# Fitting a minibinder to a Cocleimonas thioredoxin

This site on a Cocleimonas thioredoxin poses a problem of mixed chemistry. A short helix and its neighbouring loops present greasy side chains among polar ones and exposed backbone. A binder has to cover the nonpolar surface while offering partners to any polar groups it cuts off from water. The structures and binding effects described here may be plausible, but all are computed and none is measured.

The target, possibly one domain of a longer protein: MNKVAELDEFTIHEVLSDLDGIALVFFSGPHCASCHHLKSLLNTEFKKFVDHFHDFAAFEIKADKAAALVNEFGVFHLPSMYLYNDGEFHCELHAEAITRKLIEAIELALTKPAEEEP

The starting binder, 69 residues long: NRYYEDFDEEMRELFEEFRRELRERGLRNFSDPRALARMFRKAYNYYRAQGLTPREAYERILEFYVSLQ

Modelled complex:
């Protein structure tokens, strides 16, 4: 079952602003093997993220279809990951696509003040 | 004026080349020049920190944007 919802420039602000808890948002592309791996990992291990963070959601933005968002976020590589907390932008997230590494990176990021939104 | 306040001369010249290449390739779907400059600086610095030359960094950024269009 797909646990990763798609966002675009028309839905992103409404969807994210209404969420409580942690949202992981990533940009993907059609020929990006590491993007497909990240999406697969999020789908197959989703329960582990929910067990750890309680309120957890995952979102995909297709970079080849959402040019306005690519430009707004300053995306220059794929996947590019971003963390939202309680509906507010928190940071760009840098981590290997391994469940433990992602959880650790999110935890560390939340100990720091939010970065300026792009 | 210019939209790249924190650029050194080399980065500025490469950014202007980047903008020309996008225009010449008919990639008309680029955003606010200020946002594009911010992206370019971020990406350029990222690749330079990995040891790429200025030209190599530019080529990586251009390749990414061309691949999306």
């Amino acid at each position: 079952m797909n646990k990763v919802a798609e966002l675009d420039e028309f839905t992103i602000h409404e969807v994210l602003s209404d969420l409580d808890g942690i949202a992981l948002v990533f940009f993907s592309g059609p020929h990006c093997a590491s993007c497909h791996h990240l999406k697969s990992l999020l789908n197959t291990e989703f329960k582990k993220f929910v067990d750890h963070f309680h309120d957890f959601a995952a979102f995909e933005i297709k970079a080849d279809k959402a040019a306005a968002l690519v430009n707004e976020f300053g995306v220059f590589h794929l996947p590019s990951m971003y963390l939202y907390n309680d509906g507010e932008f928190h940071c760009e997230l840098h981590a290997e696509a391994i469940t433990r590494k992602l959880i650790e990176a999110i935890e560390l990021a939340l100990t720091k003040p939010a970065e300026e939104e792009p | 004026n210019r939209y790249y306040e924190d650029f050194d001369e080399e980065m500025r010249e490469l950014f202007e080349e980047f903008r020309r290449e996008l225009r010449e390739r008919g990639l008309r779907n680029f955003s606010d020049p200020r946002a594009l400059a911010r992206m370019f600086r971020k990406a350029y610095n990222y690749y330079r920190a990995q040891g790429l030359t200025p030209r190599e960094a530019y080529e990586r950024i251009l390749e990414f944007y061309v691949s999306l269009q």

Each design makes one mutation in the binder and is compared with the current lead, the best design up to that point.

## P54->G

Q: What does P54->G, in the binder's third helix, do to the starting design?

A: The predicted effect is positive, and this design becomes the current lead. Neither proline nor glycine makes a lasting contact with the target here. Elsewhere, binder F30 gains contact with target A67 and V70. A more flexible backbone may let the binder settle differently, but the contacts at position 54 do not explain the gain.

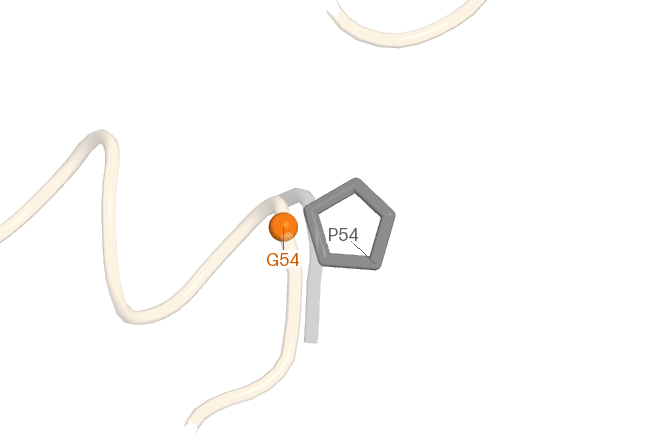
P54->G, with no target residue near enough to draw; close-ups show the old side chain in gray, the new one in orange and target residues in blue. Here and below, any dashes link polar atoms that lie close in one sampled model; the description keeps to bonds found in a majority of the models.

## F64->I

Q: How does the binder fare with F64->I in its third helix?

A: The predicted effect is strongly negative. Binder F64 lies against the target loop formed by V75, F76, H77 and L78, and with isoleucine the complex can no longer be modelled reliably. Isoleucine is just as greasy, but it is shorter and branches near the backbone, so it probably cannot cover this loop as a flat ring does.

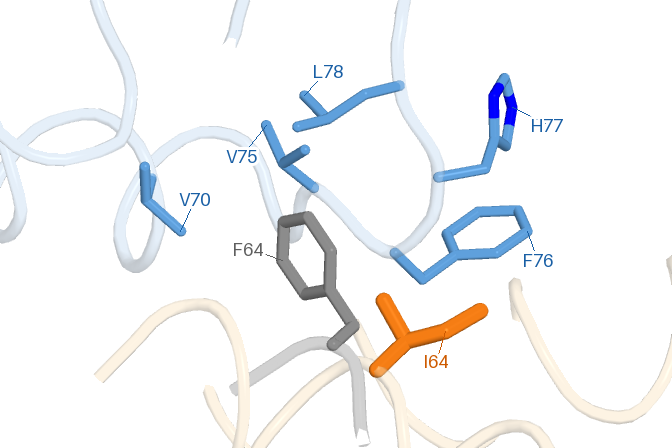
F64->I beside target V70, V75, F76, H77 and L78.

## M39->H

Q: What follows from M39->H in the second helix?

A: This mutation has a negative predicted effect. The methionine rests on target G74 and F76. Histidine keeps G74 and adds a hydrogen bond to the backbone of target N71, but leaves F76. Binder F64 gains target V70, while binder F30 loses A67 and V70, and binder K42 loses its bond to the G74 backbone. The new hydrogen bond apparently does not pay for what a rigid, polar ring disturbs.

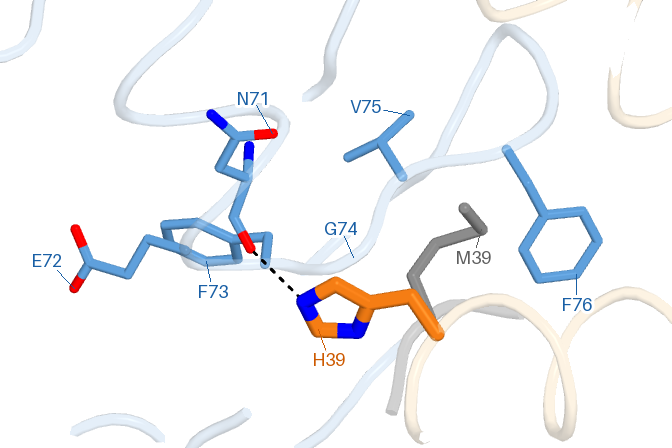
M39->H with target N71, E72, F73, G74, V75 and F76.

## A35->I

Q: How does A35->I, also in the second helix, compare with the current lead?

A: Its predicted effect is negative. The alanine only grazes target N71, whereas isoleucine presses against it, and binder M39 loses contact with target F76. Asparagine is polar and offers little to a larger hydrocarbon, so the added bulk may simply nudge the helix out of position.

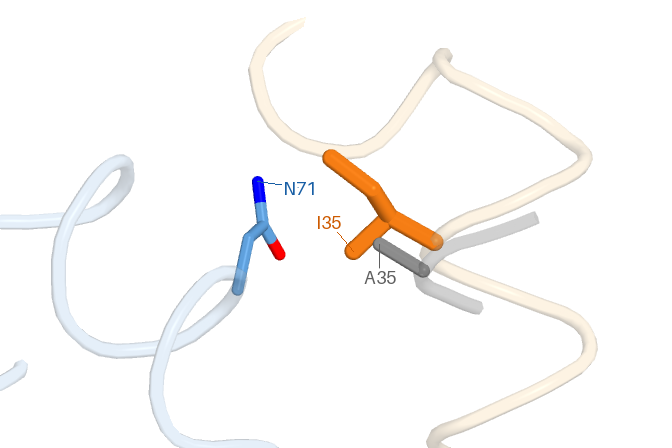
A35->I next to target N71.

## F64->L

Q: What happens with F64->L?

A: The predicted effect is negative by a wide margin. No trustworthy bound arrangement emerges to replace the one in which phenylalanine meets target V75 through L78. Leucine suits a helix well and branches farther out than isoleucine, yet it fares similarly. This suggests that the position needs the size and flat face of the ring, beyond hydrophobicity alone.

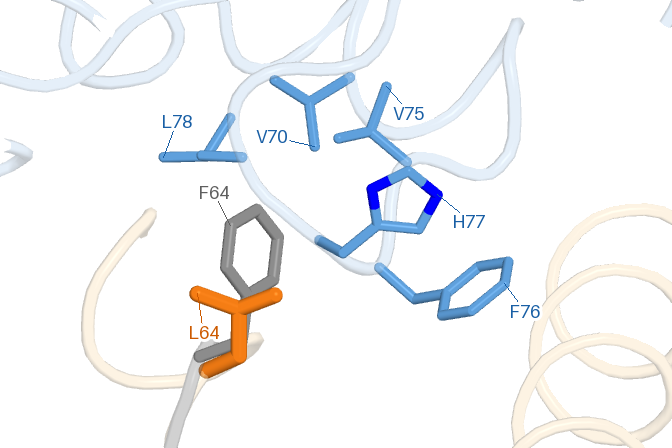
F64->L beside target V70, V75, F76, H77 and L78.

## Y47->T

Q: What comes of Y47->T in the second helix?

A: A large negative effect is predicted. Binder Y47 leans on target F76, while threonine keeps no regular contact with the target. Binder M39 also loses F76, and hydrogen bonds disappear between binder K42 and the target G74 backbone, and between binder Y65 and the target V75 backbone. The tyrosine probably helps enclose F76 and steady the loop around it, which a short, polar side chain cannot do.

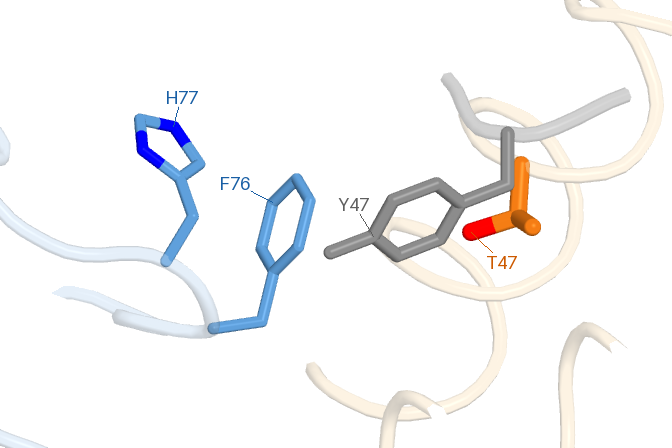
Y47->T near target F76 and H77.

## K42->L

Q: How does K42->L, in the same helix, change the prediction?

A: Here the predicted effect is strongly negative. Lysine does two jobs: its amino group donates hydrogen bonds to the backbone of target F73 and G74, and its side chain lies along target F76. Leucine cannot make those bonds and only brushes F76. Binder L68 gains target D64, but binder N29 loses A67 and N71, and binder Y65 loses V70. Leaving the target's backbone carbonyls without their donor is a likely cost.

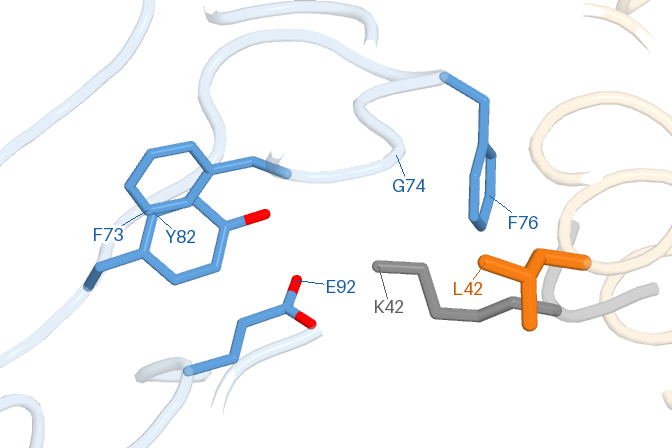
K42->L with target F73, G74, F76, Y82 and E92.

## M39->I

Q: What does the binder make of M39->I?

A: The predicted effect is strongly positive, and this design, which retains P54->G, becomes the current lead. Methionine touches target G74 and F76, whereas isoleucine nestles against V70, N71 and G74. Binder R38 now forms hydrogen bonds to the backbone of target N71 and E72, and binder F64 reaches V70. Binder N29 gives up A67 and N71, and binder Y65 gives up V70.

A compact, nonpolar side chain seems to fit the end of the target helix better than long methionine or polar histidine. That fit may in turn bring R38 within bonding distance.

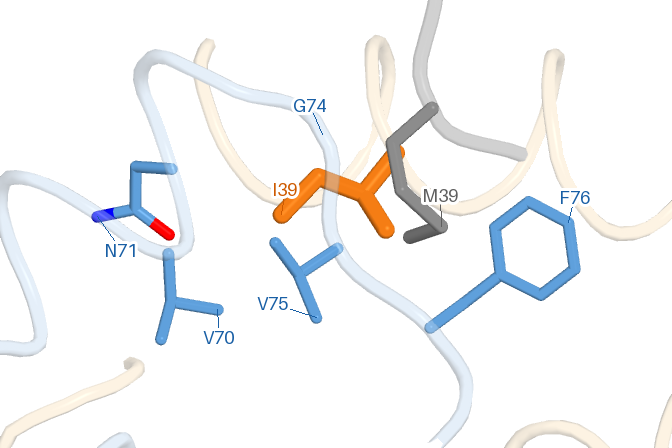
M39->I among target V70, N71, G74, V75 and F76.

## A43->W

Q: Where does A43->W, in the second helix, leave the design?

A: The effect on predicted binding is sharply negative. Binder A43 sits against target F76, and with tryptophan the binder's placement becomes uncertain. Aromatic rings often pair well, but binder K42, Y46 and Y47 already surround F76. Tryptophan probably takes the space that the target's ring needs.

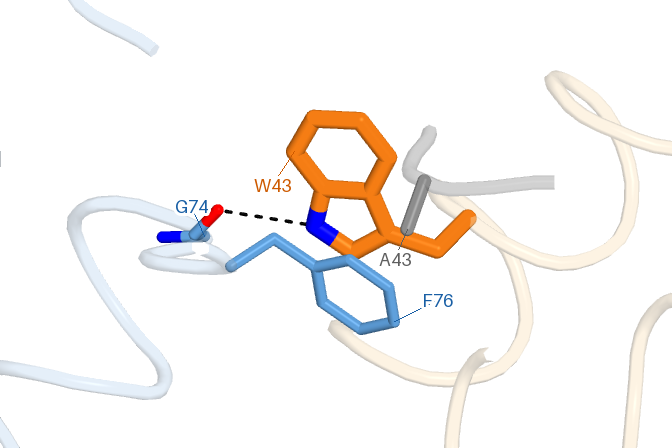
A43->W near target G74 and F76.

## N29->P

Q: What is the result of N29->P in a binder loop?

A: The result is a large negative predicted effect. Asparagine skims target D64 and A67, and proline skims only A67. The larger changes are nearby: binder F30 trades target A67 for N71, binder A35 loses N71, and binder R38 loses its bond to the E72 backbone. Proline restricts backbone angles and has no amide hydrogen, so it may reshape the loop that positions F30.

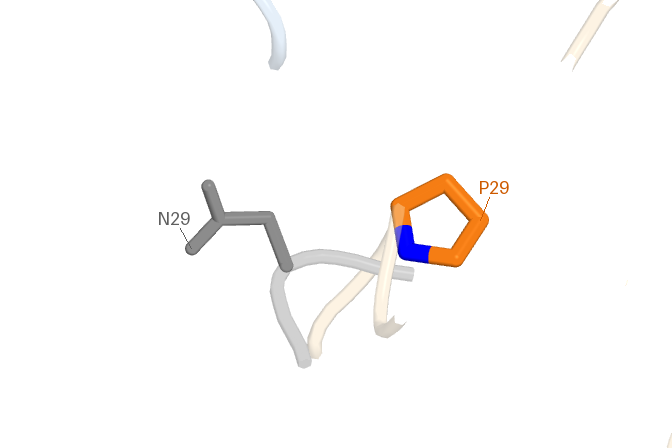
N29->P, with the old binder overlaid on the new pose and no target residue close enough to draw.

## L68->Y

Q: How does L68->Y, at the end of the third helix, turn out?

A: The predicted effect is heavily negative. Leucine contacts target A63 and D64, while tyrosine meets target G29 and L78 instead, and the binder shifts on the target. Binder K42 gains a salt bridge with target E92, but binder F30 loses A67 and V70, and binder A35 loses N71. The ring seems not to fit where leucine sits, and accommodating it may pull other parts of the interface apart.

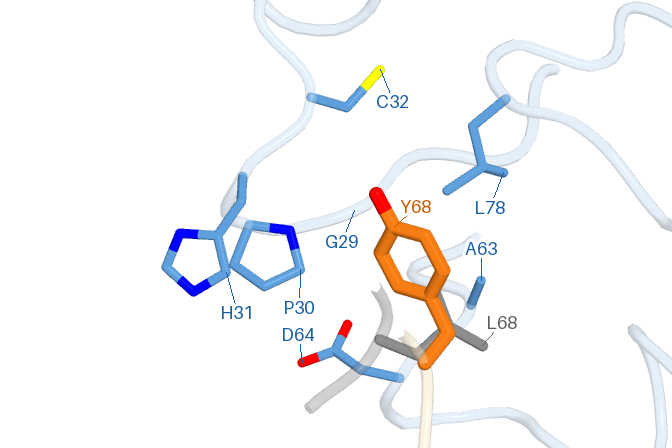
L68->Y with target G29, P30, H31, C32, A63, D64 and L78.

## F30->Y

Q: What does F30->Y, in the loop before the second helix, bring?

A: The predicted effect is essentially neutral, so the current lead stays. Tyrosine keeps phenylalanine's contacts with target A67 and V70 and adds N71. Binder N29 regains A67 and a backbone hydrogen bond to N71, while binder I39 loses V70 and binder Q69 loses its backbone bond to target H31. The shared ring likely does the main work, with the other changes roughly cancelling.

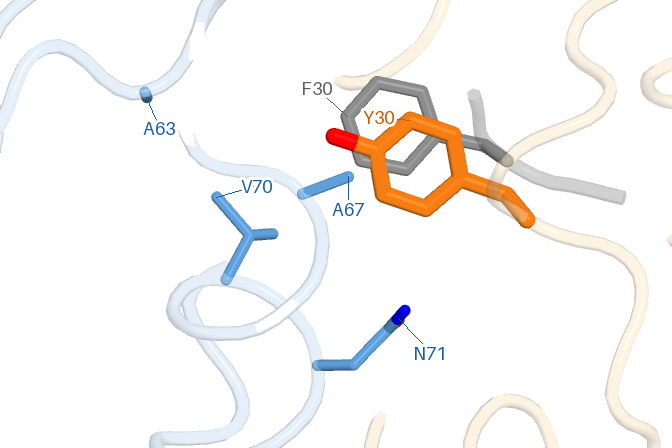
F30->Y beside target A63, A67, V70 and N71.

## R60->K

Q: How does the design respond to R60->K in the third helix?

A: Predicted binding is about unchanged, and the mutation is not kept. Neither side chain holds a contact with the target, and both are positively charged, which probably explains the indifference. Elsewhere, binder N29 picks up target A67 and binder I39 loses V70.

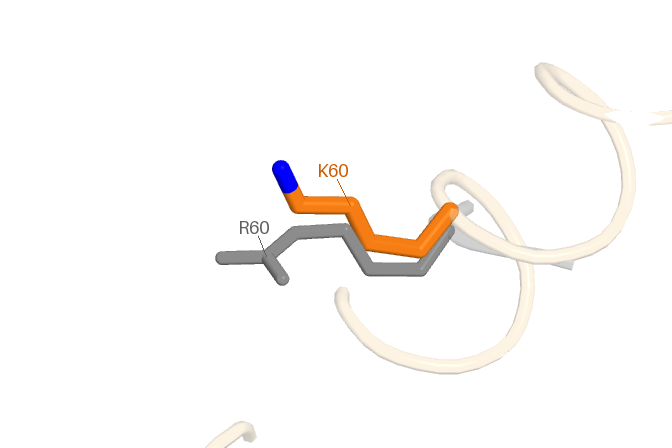
R60->K, with no target residue near enough to draw.

## A43->G

Q: What difference does A43->G make?

A: The predicted effect is neutral, and alanine stays in the current lead. Without the methyl group, the contact with target F76 becomes faint. Binder N29 gains target A67 and N71, and binder F30 gains N71, while binder I39 loses V70 and N71, and binder Q69 loses its bond to H31. Taken with the tryptophan result, this suggests that position 43 serves mainly by leaving room for F76.

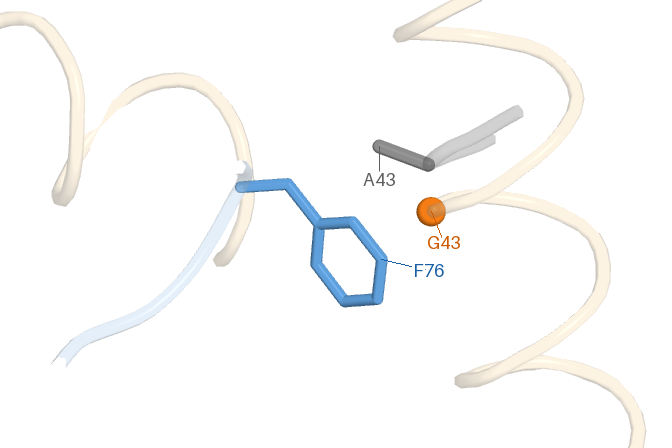
A43->G next to target F76.

## A35->W

Q: What is the outcome of A35->W?

A: This design shows a strongly negative predicted effect. In the current lead, alanine already rests against target N71, and tryptophan reaches no additional residue. Binder N29 gains target A67, F30 gains N71, and Y65 bonds to the V75 backbone. However, binder I39 and F64 both lose target V70, and Q69 loses its bond to H31. As with isoleucine here, bulk probably props the helix away from its best position.

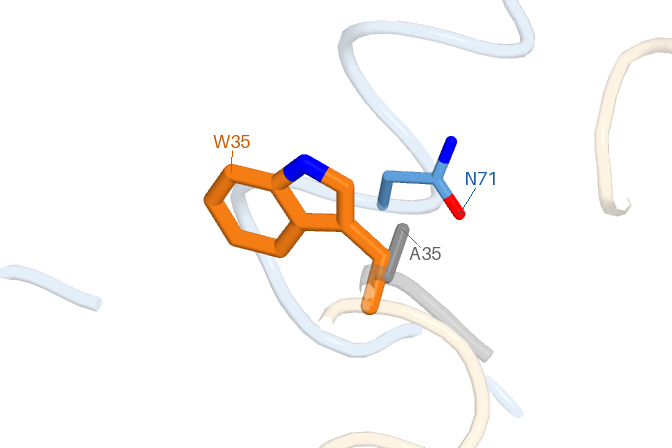
A35->W next to target N71.

## L68->M

Q: How does L68->M compare with the current lead?

A: The predicted effect is negative. Methionine touches target A63 and D64 just as leucine does, so the contacts do not account for the difference. Leucine's compact, branched shape may fill this spot better than either a flexible chain or the larger tyrosine ring.

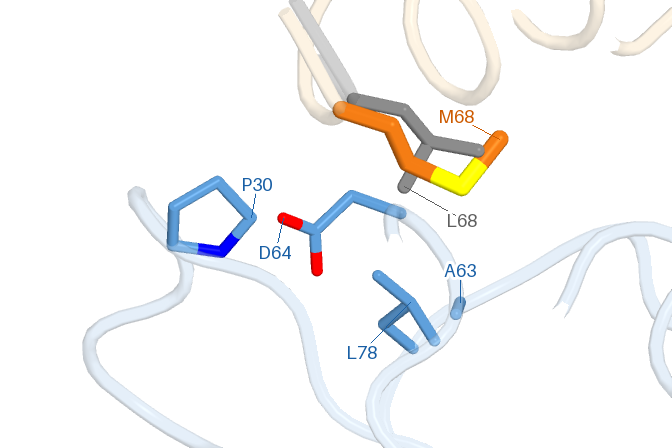
L68->M with target P30, A63, D64 and L78.

## What this target wants from a binder

The best design overall is M39->I + P54->G, with a confidently modelled interface and a strongly positive predicted effect relative to the start.

Its sequence: NRYYEDFDEEMRELFEEFRRELRERGLRNFSDPRALARIFRKAYNYYRAQGLTGREAYERILEFYVSLQ

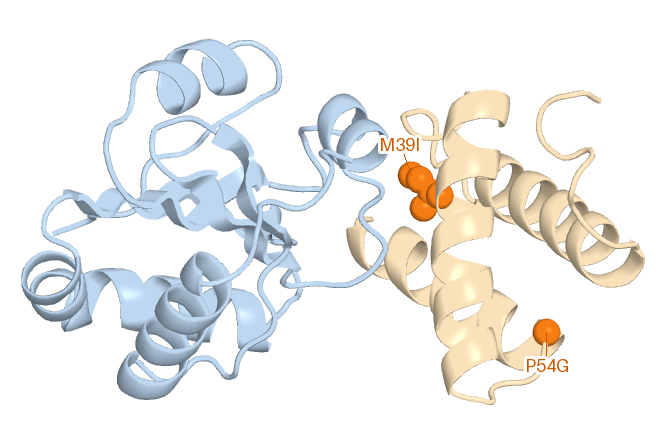
The final complex, with the target in pale blue, the binder in pale orange and the side chains that differ from the start as orange spheres.

The predictions favor a binder that surrounds target F76 and covers the nearby surface around V70. That calls for an aromatic ring at binder position 64, spanning target V70 and V75 through L78, and a tyrosine at 47 against F76. Binder Y46 also contacts F76 but is never varied. Position 43 should stay small, as alanine or glycine.

Along the target helix, the preferred binder residues are isoleucine at 39, alanine at 35 and either phenylalanine or tyrosine at 30. Leucine is favored at 68, beside target A63 and D64. Glycine at 54 helps in the predictions without touching the target.

The target's exposed backbone from N71 to G74 appears to want hydrogen-bond donors on long side chains. Binder K42 and R38 supply them, although only K42 is tested by mutation.

The predictions argue against bulk at binder positions 35 and 43, tyrosine or methionine at 68, histidine at 39 and proline at 29. They also disfavor trading the rings at 47 and 64 for smaller side chains, or the lysine at 42 for a purely greasy one.